The target is Muramidase-2 from Eubacteriales, possibly a single domain of it.

Target sequence (residues cited without a prefix): MEMVQYTVRPGNTLFGIAQFFQTTVNDILKYNNIQTPDAIFVGQVLTVPAGSAETQYHVARPGDSLWIIAQMHGTTVDNLSRLNGLSNPNVIYPGQIIKVR

Starting antibody Fv (heavy chain H: and light chain L:, each numbered sequentially): VH: QVQLVQSGAEVKKPGASVKVSCKASGYTFTNYLIHWVRQAPGQGLEWMGYIYPRYGDTKYAQNFQDRVTMTRDTSISTAYMELSRLRSDDTAVYYCARATTTPTGPTFEYWGQGTTVTVSS VL: DIVMSQSPSSLSASVGDRVTITCKSSQSVLLSFLKKNSLAWYQQKPGKSPKLLIYWASTRESGVPDRFSGSGSGTDFTLTISSLQPEDFATYYCQQYYLPQTFGQGTKLEIK

The two are predicted to dock like this:
């Protein structure tokens, strides 16, 4: 993992920051001595332990969609599309390996 | 066309359980999530969770995680929501809902008629 | 969770009035690859289940009259009824579907 300095922008949450840097909210809280995830503000500089979350995959089953996979794994269709280089998130195939973090 | 028909009203005592059914018709039941949403008297809508009927996968809202079980029977196109250890503040109308088709995302286009659950001493 | 805050909580208006209801999310609900805001509006009449009016922030559901319109982006959204009809007196909810679903607390629209 790599420690990255990140400045909070409007609309950021710890959840969104954690997904972007492939880490967890708990790890960000730990390295920044923050007691509640609601307590970040625009302009705050966070020390982010990038890559601290283990890579995880979901093997698509018949009938799966990225919407369902995102909900199952606590992520977004945006994040899944980015992680997997998907141009059409409505088209996934059974057996396709989907990186979920 | 698409229709979700729920089981009838229930009156329960605190500590009991309730199981509400939601029978789907007019579409392929296994292709769409069934969500459960409740509404206490005079209050807003509260999402409880979903079931994926094809595989039985569930996700529950954190407030219900330890008390709710969602199941289905694909042979009769029916989803179920069971809430245990009932309290008086579980008195509500319970709805099942199906999301719209992709690409509209998981908006709730089709709703059951609602099932009133009253929990009273 | 994404908190959805509606205002006002209640509103009195007359038939023919123009009404606006606002909804604010605690974080952006924009799906960047689709370039669409994951926000819906519902109408609920007493004793009835909710009815979907608007999705993707501004797209009307089939059969919804064109006096209903949605607007906004990111965190700030508005439902507008351009000329109230008697059947429009109801409670209105916004809902985000960017993450696990949350609803606004509702706006009750009453006849004056």
């Amino acid at each position: 993992m790599e420690m990255v300095q990140y400045t909070v922008r409007p609309g950021n949450t710890l959840f969104g920051i954690a997904q972007f840097f492939q880490t967890t909210v708990n790890d960000i809280l730990k390295y920044n001595n923050i007691q509640t995830p609601d307590a970040i503000f625009v302009g705050q500089v966070l020390t982010v332990p990038a890559g601290s979350a283990e890579t995880q995959y979901h093997v698509a089953r018949p009938g799966d969609s990225l919407w369902i996979i995102a909900q199952m794994h606590g992520t977004t269709v945006d994040n899944l599309s980015r992680l997997n280089g998907l141009s059409n998130p409505n088209v996934i195939y059974p057996g396709q390996i989907i990186k979920v973090r | 066309q698409v229709q979700l028909v729920q089981s009838g009203a229930e009156v329960k005592k605190p500590g009991a359980s309730v199981k509400v059914s939601c029978k789907a018709s007019g579409y392929t039941f296994t292709n769409y999530l069934i969500h459960w949403v409740r509404q206490a008297p005079g209050q807003g809508l509260e999402w409880m969770g979903y079931i994926y009927p094809r595989y039985g996968d569930t996700k529950y809202a954190q407030n219900f995680q330890d008390r709710v079980t969602m199941t289905r029977d694909t042979s009769i196109s029916t989803a179920y929501m069971e809430l245990s250890r009932l309290r008086s503040d579980d008195t509500a109308v319970y709805y099942c809902a199906r999301a719209t088709t992709t690409p509209t995302g998981p908006t709730f286009e089709y709703w059951g008629q609602g099932t009133t659950v009253t929990v009273s001493s | 969770d994404i908190v959805m805050s509606q205002s006002p909580s209640s509103l009195s208006a007359s038939v023919g009035d123009r009404v606006t209801i606002t909804c604010k999310s605690s974080q952006s609900v924009l799906l960047s690859f689709l370039k669409k805001n994951s926000l819906a509006w519902y109408q609920q009449k007493p004793g009835k289940s909710p009815k979907l009016l608007i999705y993707w922030a501004s797209t009307r559901e089939s059969g919804v009259p064109d006096r209903f319109s949605g607007s906004g982006s990111g965190t700030d959204f508005t439902l507008t009824i351009s000329s109230l009809q008697p059947e429009d007196f109801a409670t209105y909810y916004c809902q985000q579907y960017y993450l696990p679903q949350t609803f606004g607390q509702g706006t009750k629209l009453e006849i004056k």

All structures and changes in binding described here come from computation, not experiment.

## Trial 1: Adjacent threonines in CDR-H3

With H:T100P and H:T101V, the design scores far above the starting antibody. Neither threonine has a steady contact with the target. H:Pro100 has none either, and H:Val101 only grazes the target's Gly63, Ser65 and Ile68.

The pose shifts, however. H:Leu33 now rests against Trp67, and H:Tyr50 against Trp67 and Ile68. Meanwhile H:Tyr52 loses its hydrogen bond to the Asp64 backbone, L:Leu31 leaves Asp78, and L:Trp56 leaves Trp67. Proline restricts the backbone and valine replaces a hydroxyl with a methyl, so the pair may act by reshaping the loop and reseating the antibody. This design becomes the baseline, the best so far, against which the next trial is judged.

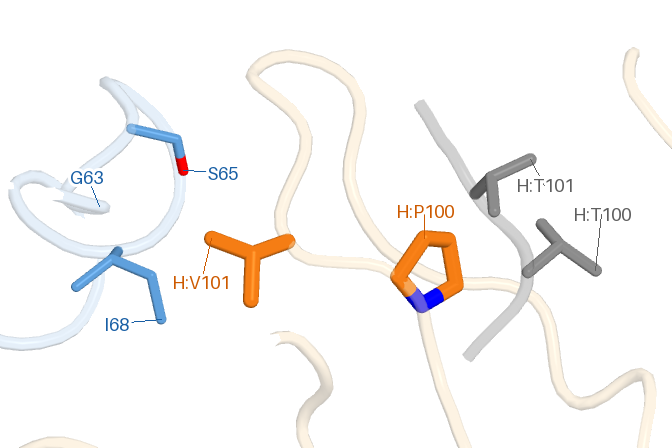
H:T100P and H:T101V near Gly63, Ser65 and Ile68, with the old binder laid onto the new pose, old side chains gray, new ones orange and target residues blue. Dashes in these pictures mark polar contacts in a single prediction; a bond that most other predictions lack is treated as absent in the text.

## Trial 2: The proline of CDR-L3

L:P100G raises predicted affinity. Proline and glycine alike only brush Gln71, and the differences appear in the heavy chain. Hydrogen bonds form from the H:Val101 backbone to Ser65 and from H:Tyr50 to the Met72 backbone, and H:Asp57 settles against Met72. H:Leu33 and H:Tyr50 give up their packing with Trp67, as does H:Tyr52 with Gly63. Glycine's backbone freedom plausibly allows this adjustment. The substitution joins the baseline.

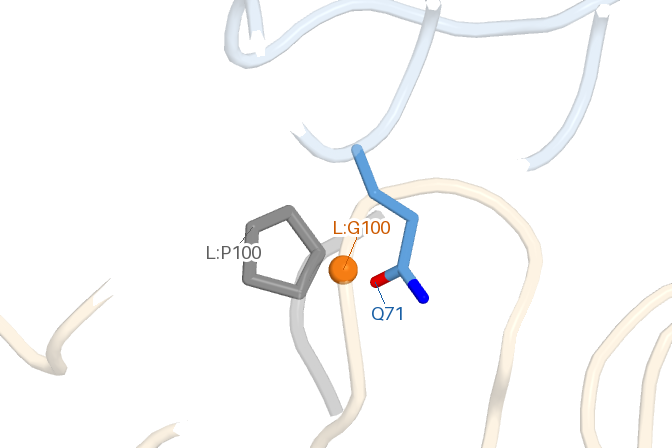
L:P100G beside Gln71, with the old binder laid onto the new pose.

## Trial 3: Three aromatic positions

Combining H:Y50S, H:F108M and L:F33Y makes predicted affinity rise sharply. L:Tyr33 keeps the phenylalanine's packing against Val77, Pro89 and Asn90 and adds a hydrogen bond to Asn90. A ring tipped with a hydroxyl suits this partly nonpolar, partly polar patch.

H:Ser50 gives up the tyrosine's contact with Gln71 and its bond to the Met72 backbone, retaining only a light touch on Met72. Position H:108 has no steady target contact before or after. The new hydrogen bond is an attractive explanation, but relief of crowding or altered internal packing could also contribute. All three substitutions are carried forward.

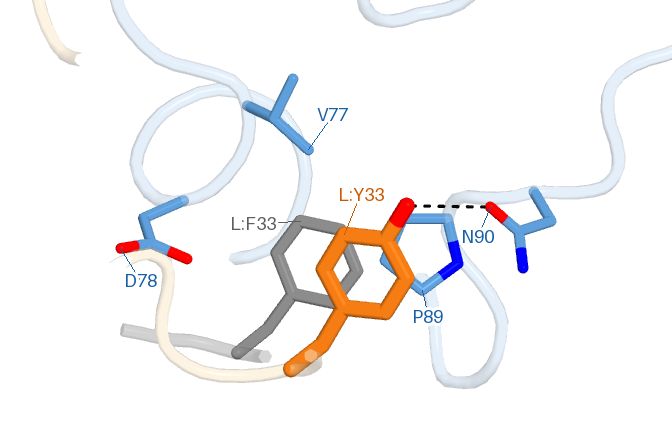
L:F33Y with Val77, Asp78, Pro89 and Asn90.

## Trial 4: Changes in CDR-H1, L1 and L3

The variant carrying H:L33D, L:L30V and L:Y98W scores far below the baseline and is dropped. It yields no reliable pose, so only the old contacts offer clues. L:Tyr98 lies against Thr76 and Asp78 and hydrogen-bonds to the latter, an arrangement that bulkier tryptophan may not reproduce. H:Leu33 skims Trp67, Ile68, Gln71 and Met72, largely nonpolar surroundings in which aspartate could be costly to strip of water. L:Leu30 has only marginal contact with Asp78.

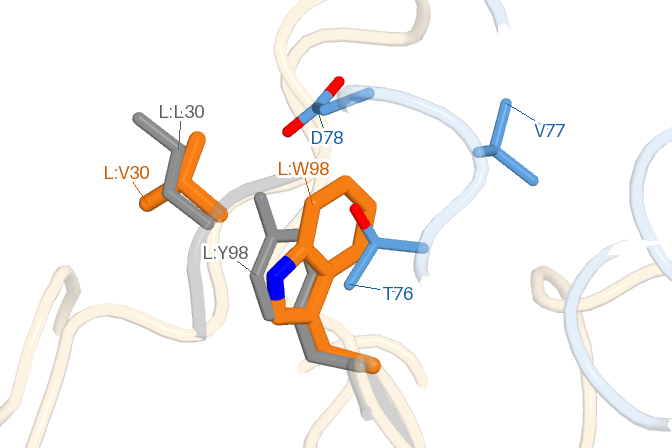
L:Y98W and L:L30V laid onto the baseline pose near Thr76, Val77 and Asp78.

## Trial 5: A ring in CDR-H3

H:T102Y leaves predicted affinity about the same. The threonine just reaches Ser65 and Trp67, whereas the tyrosine packs against Ser65. Covering a small polar residue with a ring apparently adds little, and the baseline keeps threonine.

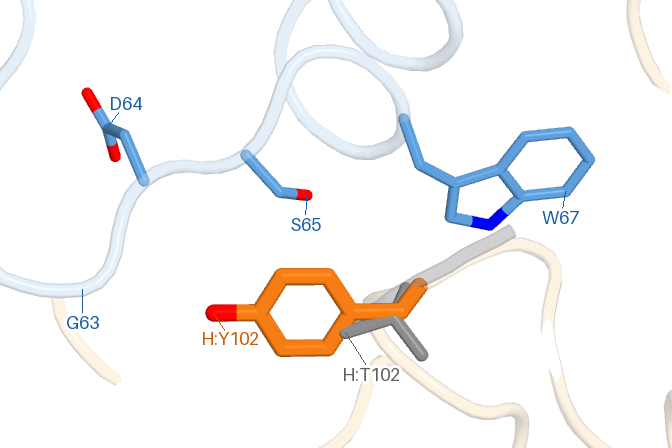
H:T102Y with Gly63, Asp64, Ser65 and Trp67.

## Trial 6: Glycine, glutamate and phenylalanine

Under H:T102G, L:L31E and L:Y33F, predicted affinity falls. L:Glu31 retains the leucine's contact with Val77 but brings a negative charge close to Asp78. L:Phe33 loses the hydrogen bond to Asn90 and now lies against Asn88 and Pro89. H:Gly102 still grazes Trp67, where L:Leu34 replaces L:Tyr97 as a packing partner. Charge repulsion and the missing hydroxyl are both plausible costs, though this trial cannot separate them. The baseline stands.

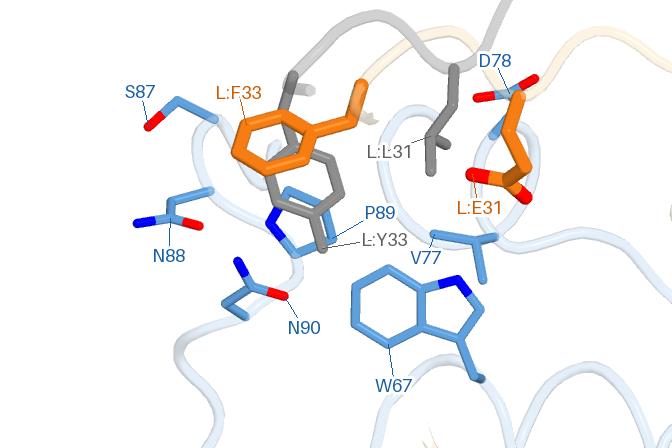
L:Y33F and L:L31E amid Trp67, Val77, Asp78, Asn88, Pro89 and Asn90.

## Trial 7: Leucine in CDR-H2, aspartate in CDR-L1

H:Y52L with L:L31D scores below the baseline. H:Leu52 preserves the packing against Ile68 but cannot supply the tyrosine's hydrogen bond to the Gly63 backbone. L:Asp31 trades the leucine's packing with Val77 for packing with Asp78 and hydrogen bonds to the backbone of both, which places like charges together. L:Tyr33 gains contact with Asp78 and Ser81, and bonds to the Asn88 backbone instead of Asn90. The new interactions seem not to repay the lost bonds and the repulsion, and neither substitution is kept.

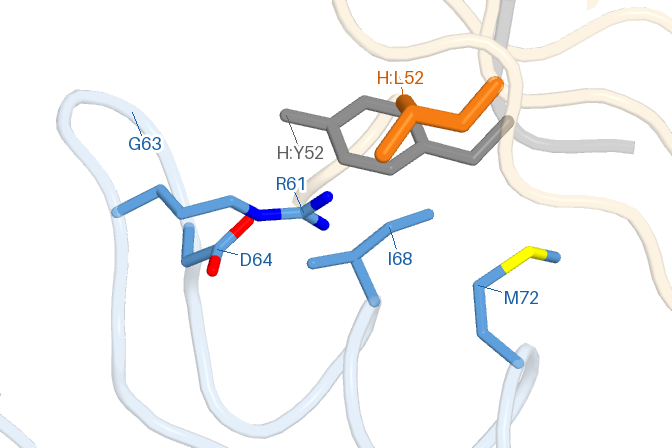
H:Y52L with Arg61, Gly63, Asp64, Ile68 and Met72.

## Trial 8: Neighbours in CDR-H2

Together, H:D57G and H:T58N bring a large fall in predicted affinity, and the complex cannot be placed with confidence. In the baseline, H:Asp57 forms a salt bridge with Arg61 and leans on Met72, which H:Thr58 scarcely reaches. Glycine removes both the charge and the side chain, making it the likelier cause, although the asparagine may contribute. Both are discarded.

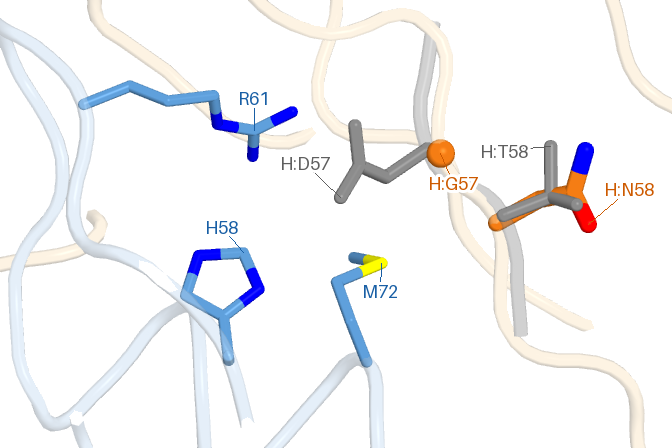
H:D57G and H:T58N laid onto the baseline pose near the target's His58, Arg61 and Met72.

## Trial 9: Threonine, glutamate and tryptophan

The set H:P100T, L:L31E and L:Y33W scores below the baseline and is not adopted. L:Trp33 covers Val77, Pro89 and Asn90 as tyrosine does, but without the hydrogen bond. L:Glu31 loses the Val77 packing and sits near the like charge of Asp78, while L:Tyr97 comes away from Trp67. Either residue at H:100 only brushes Trp67, so any effect there probably works through loop shape. As in trials 6 and 7, an acid at L:31 and loss of the Asn90 bond coincide, leaving their shares unknown.

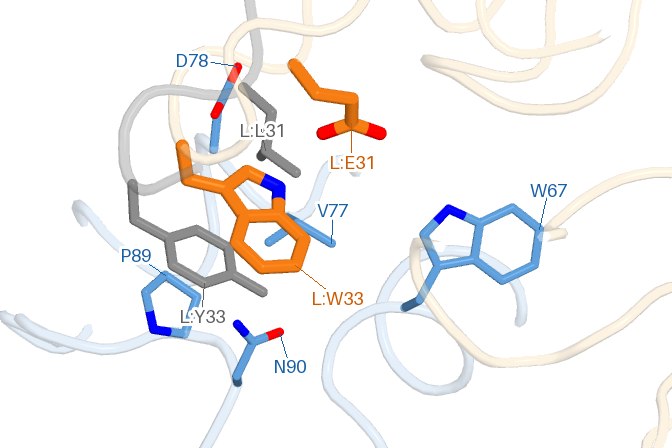
L:Y33W and L:L31E with Trp67, Val77, Asp78, Pro89 and Asn90.

## Trial 10: Along CDR-H2

When H:Y52T, H:Y55D and H:K59R are combined, predicted affinity falls steeply, and no trustworthy pose emerges. The original tyrosines each do double duty: H:Tyr52 packs against Ile68 and bonds to the Gly63 backbone, while H:Tyr55 covers Arg61 and Pro62 and bonds to the Pro62 backbone. Threonine and aspartate are probably too short to do the same. Arginine keeps the charge of H:Lys59 but might alter its fit against Met72. The baseline is unchanged.

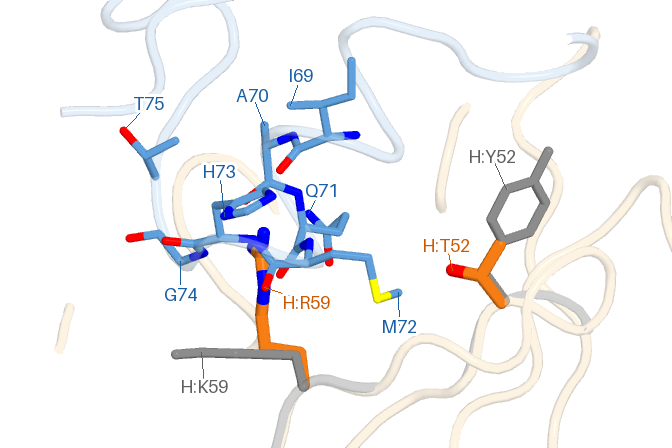
H:Y52T and H:K59R laid onto the baseline pose beside the target stretch from Ile69 to Thr75.

## Trial 11: Serine at H:58

H:T58S scores about level with the baseline. Serine, like threonine, makes only glancing contact with Met72, so the methyl group appears to matter little. Threonine stays.

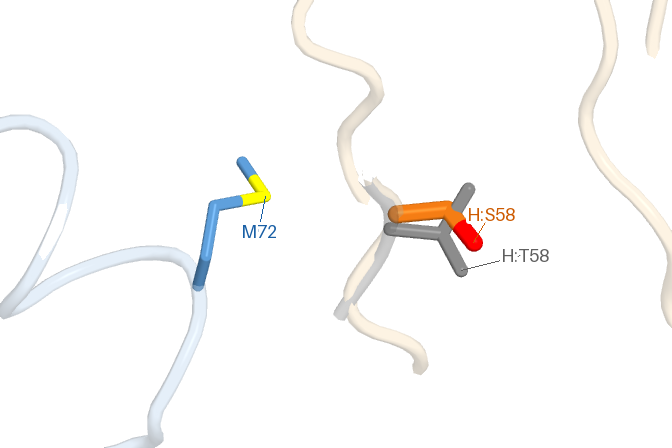
H:T58S beside Met72.

## Trial 12: Arginine in CDR-H2, serine in CDR-L3

Pairing H:Y52R with L:L99S gives a design that scores far below the baseline. H:Arg52 still meets Ile68 and gains a salt bridge with Asp64, but it loses the Gly63 hydrogen bond and approaches the positive Arg61. L:Leu99 nestles against Phe15, Thr75 and Thr76, whereas serine hardly reaches Thr76. L:Tyr33 also loses its packing with Asn90. A salt bridge made next to a like charge seems poor compensation for these losses, and the pair is set aside.

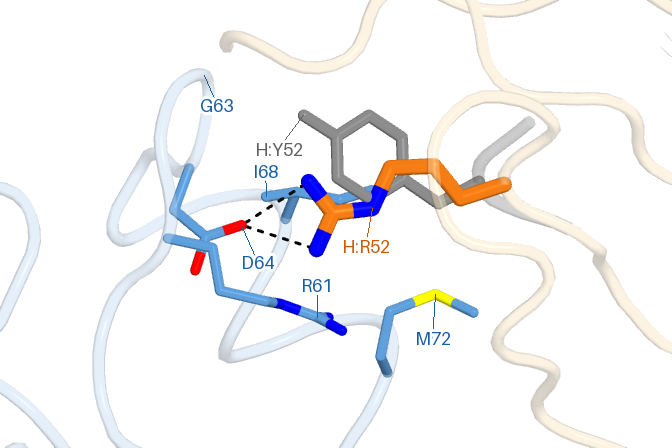
H:Y52R with Arg61, Gly63, Asp64, Ile68 and Met72.

## Trial 13: Isoleucine in CDR-H3

With H:T104I, predicted affinity is essentially unchanged. Neither side chain holds a steady contact with the target, so the added nonpolar surface presumably has nothing to cover. The substitution is not retained.

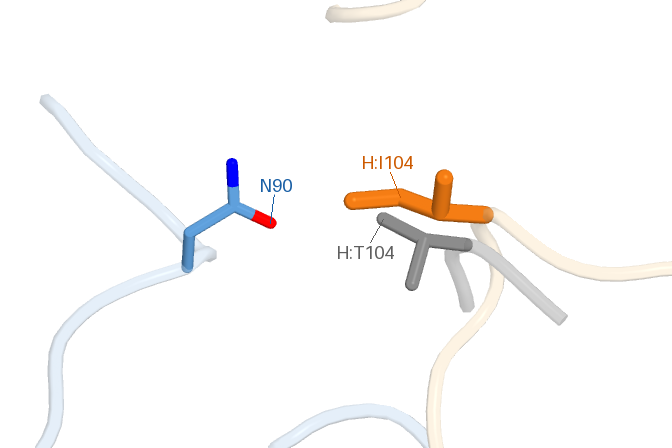
H:T104I shown with Asn90.

## Trial 14: Changes in CDR-H2 and CDR-L1

H:Y55W, L:L31H and L:S32R together score far below the baseline, with the pose left uncertain. L:Ser32 normally hydrogen-bonds to Asp78 through both backbone and side chain. Arginine offers a complementary charge but may be too long for that close geometry. Tryptophan lacks the hydroxyl of H:Tyr55, which bonds to the Pro62 backbone, and histidine is a more polar partner for Val77 than L:Leu31. Any of these could contribute, and none is carried forward.

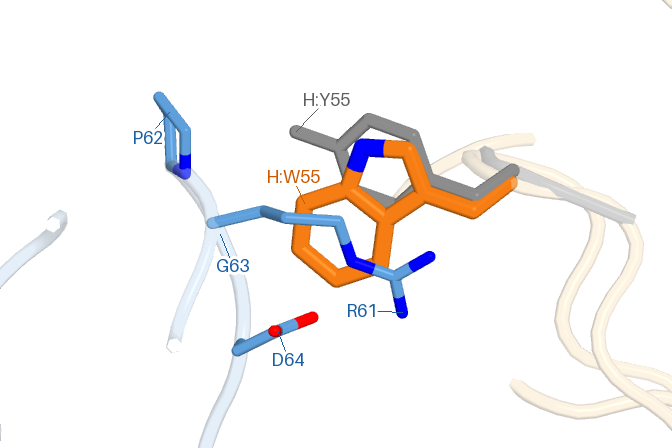
H:Y55W laid onto the baseline pose near Arg61, Pro62, Gly63 and Asp64.

## Trial 15: Valine at H:58

H:T58V makes no appreciable difference to predicted affinity. The faint contact with Met72 persists without the hydroxyl. Taken with trial 11, this suggests that a small side chain serves here whether polar or not. The baseline retains threonine.

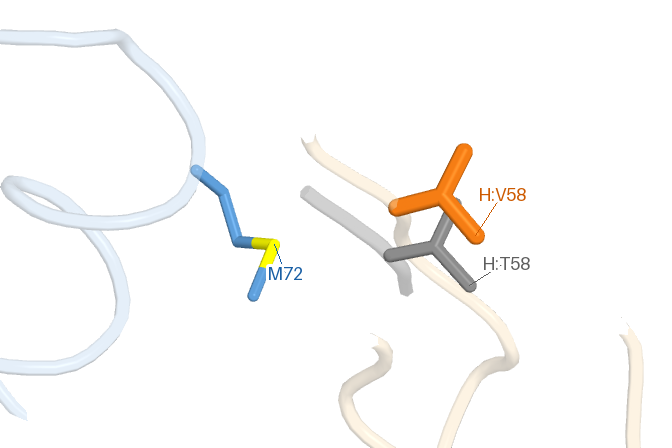
H:T58V beside Met72.

## Trial 16: Glutamine in CDR-H3

The H:V101Q variant scores on a par with the baseline. Glutamine keeps both the backbone hydrogen bond to Ser65 and the packing against Ile68, so neither seems to require valine. H:Tyr52 gains packing and hydrogen bonds with Asp64, yet these bring no evident benefit. Valine remains.

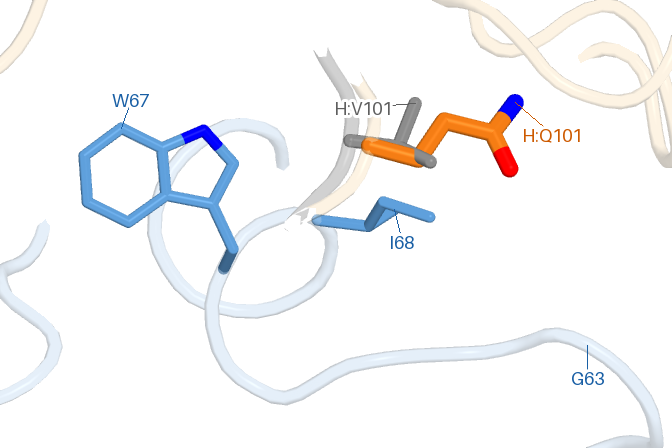
H:V101Q with Gly63, Trp67 and Ile68.

## Trial 17: Two tyrosines and an arginine

After H:Y52D, H:R54L and L:Y33N, predicted affinity falls a long way, and there is no dependable pose to inspect. The substitutions remove the H:Tyr52 ring from Gly63 and Ile68, and the L:Tyr33 ring from Val77, Pro89 and Asn90. Short polar residues are unlikely to fill either space, and aspartate may also be repelled by Asp64. H:Arg54 only skirts Pro62 and Gly63, though its loss cannot be cleared of a role. The baseline holds.

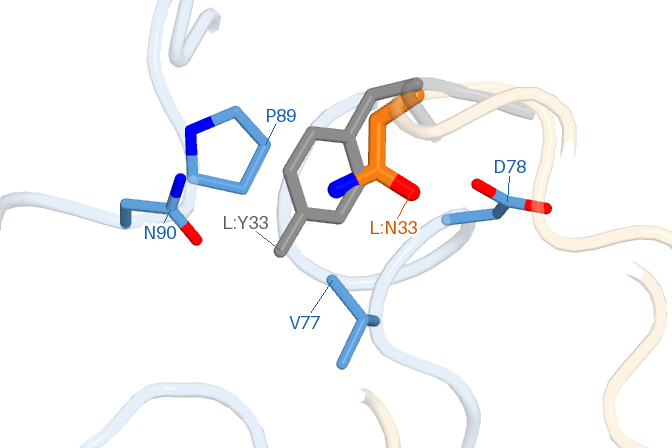
L:Y33N laid onto the baseline pose near Val77, Asp78, Pro89 and Asn90.

## What the predictions favor

The best design is the one from trial 3, carrying H:Y50S, H:T100P, H:T101V, H:F108M, L:F33Y and L:P100G. It scores far above the start, and its interface is predicted with confidence.

Final sequences: VH: QVQLVQSGAEVKKPGASVKVSCKASGYTFTNYLIHWVRQAPGQGLEWMGSIYPRYGDTKYAQNFQDRVTMTRDTSISTAYMELSRLRSDDTAVYYCARAPVTPTGPTMEYWGQGTTVTVSS VL: DIVMSQSPSSLSASVGDRVTITCKSSQSVLLSYLKKNSLAWYQQKPGKSPKLLIYWASTRESGVPDRFSGSGSGTDFTLTISSLQPEDFATYYCQQYYLGQTFGQGTKLEIK

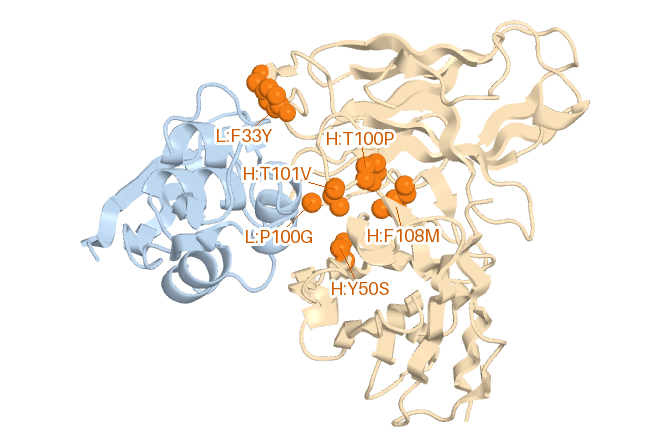
The whole final complex, with the target pale blue, the binder pale orange and side chains that differ from the start as orange spheres.

Along the target loop from Arg61 to Ser65, the predictions favor tyrosines at H:52 and H:55, which combine packing with hydrogen bonds to the target backbone, and an aspartate at H:57 to pair with Arg61. On the adjoining helix, H:Pro103 and L:Tyr97 meet Trp67, H:Lys59 meets Met72, and L:Gln101 bonds to Gln71. Valine or glutamine at H:101 bridges Ser65 and Ile68.

Around Asp78, they favor neutral hydrogen-bond donors, L:Ser32 and L:Tyr98, flanked by nonpolar side chains: L:Leu31 against Val77, and L:Leu99 against Phe15, Thr75 and Thr76. Tyrosine at L:33 supplies both a ring for Val77 and Pro89 and a hydroxyl for Asn90. Loop shape appears to count as well, since glycine at L:100, the only substitution to help when tried alone, makes almost no contact.

The predictions disfavor designs that put an acid at L:31 beside Asp78, replace the contacting tyrosines, remove the Arg61 salt bridge or shrink L:Leu99, although each such change is tested only alongside others. The substitutions tried at the peripheral positions H:58, H:102 and H:104 are tolerated but offer no predicted gain.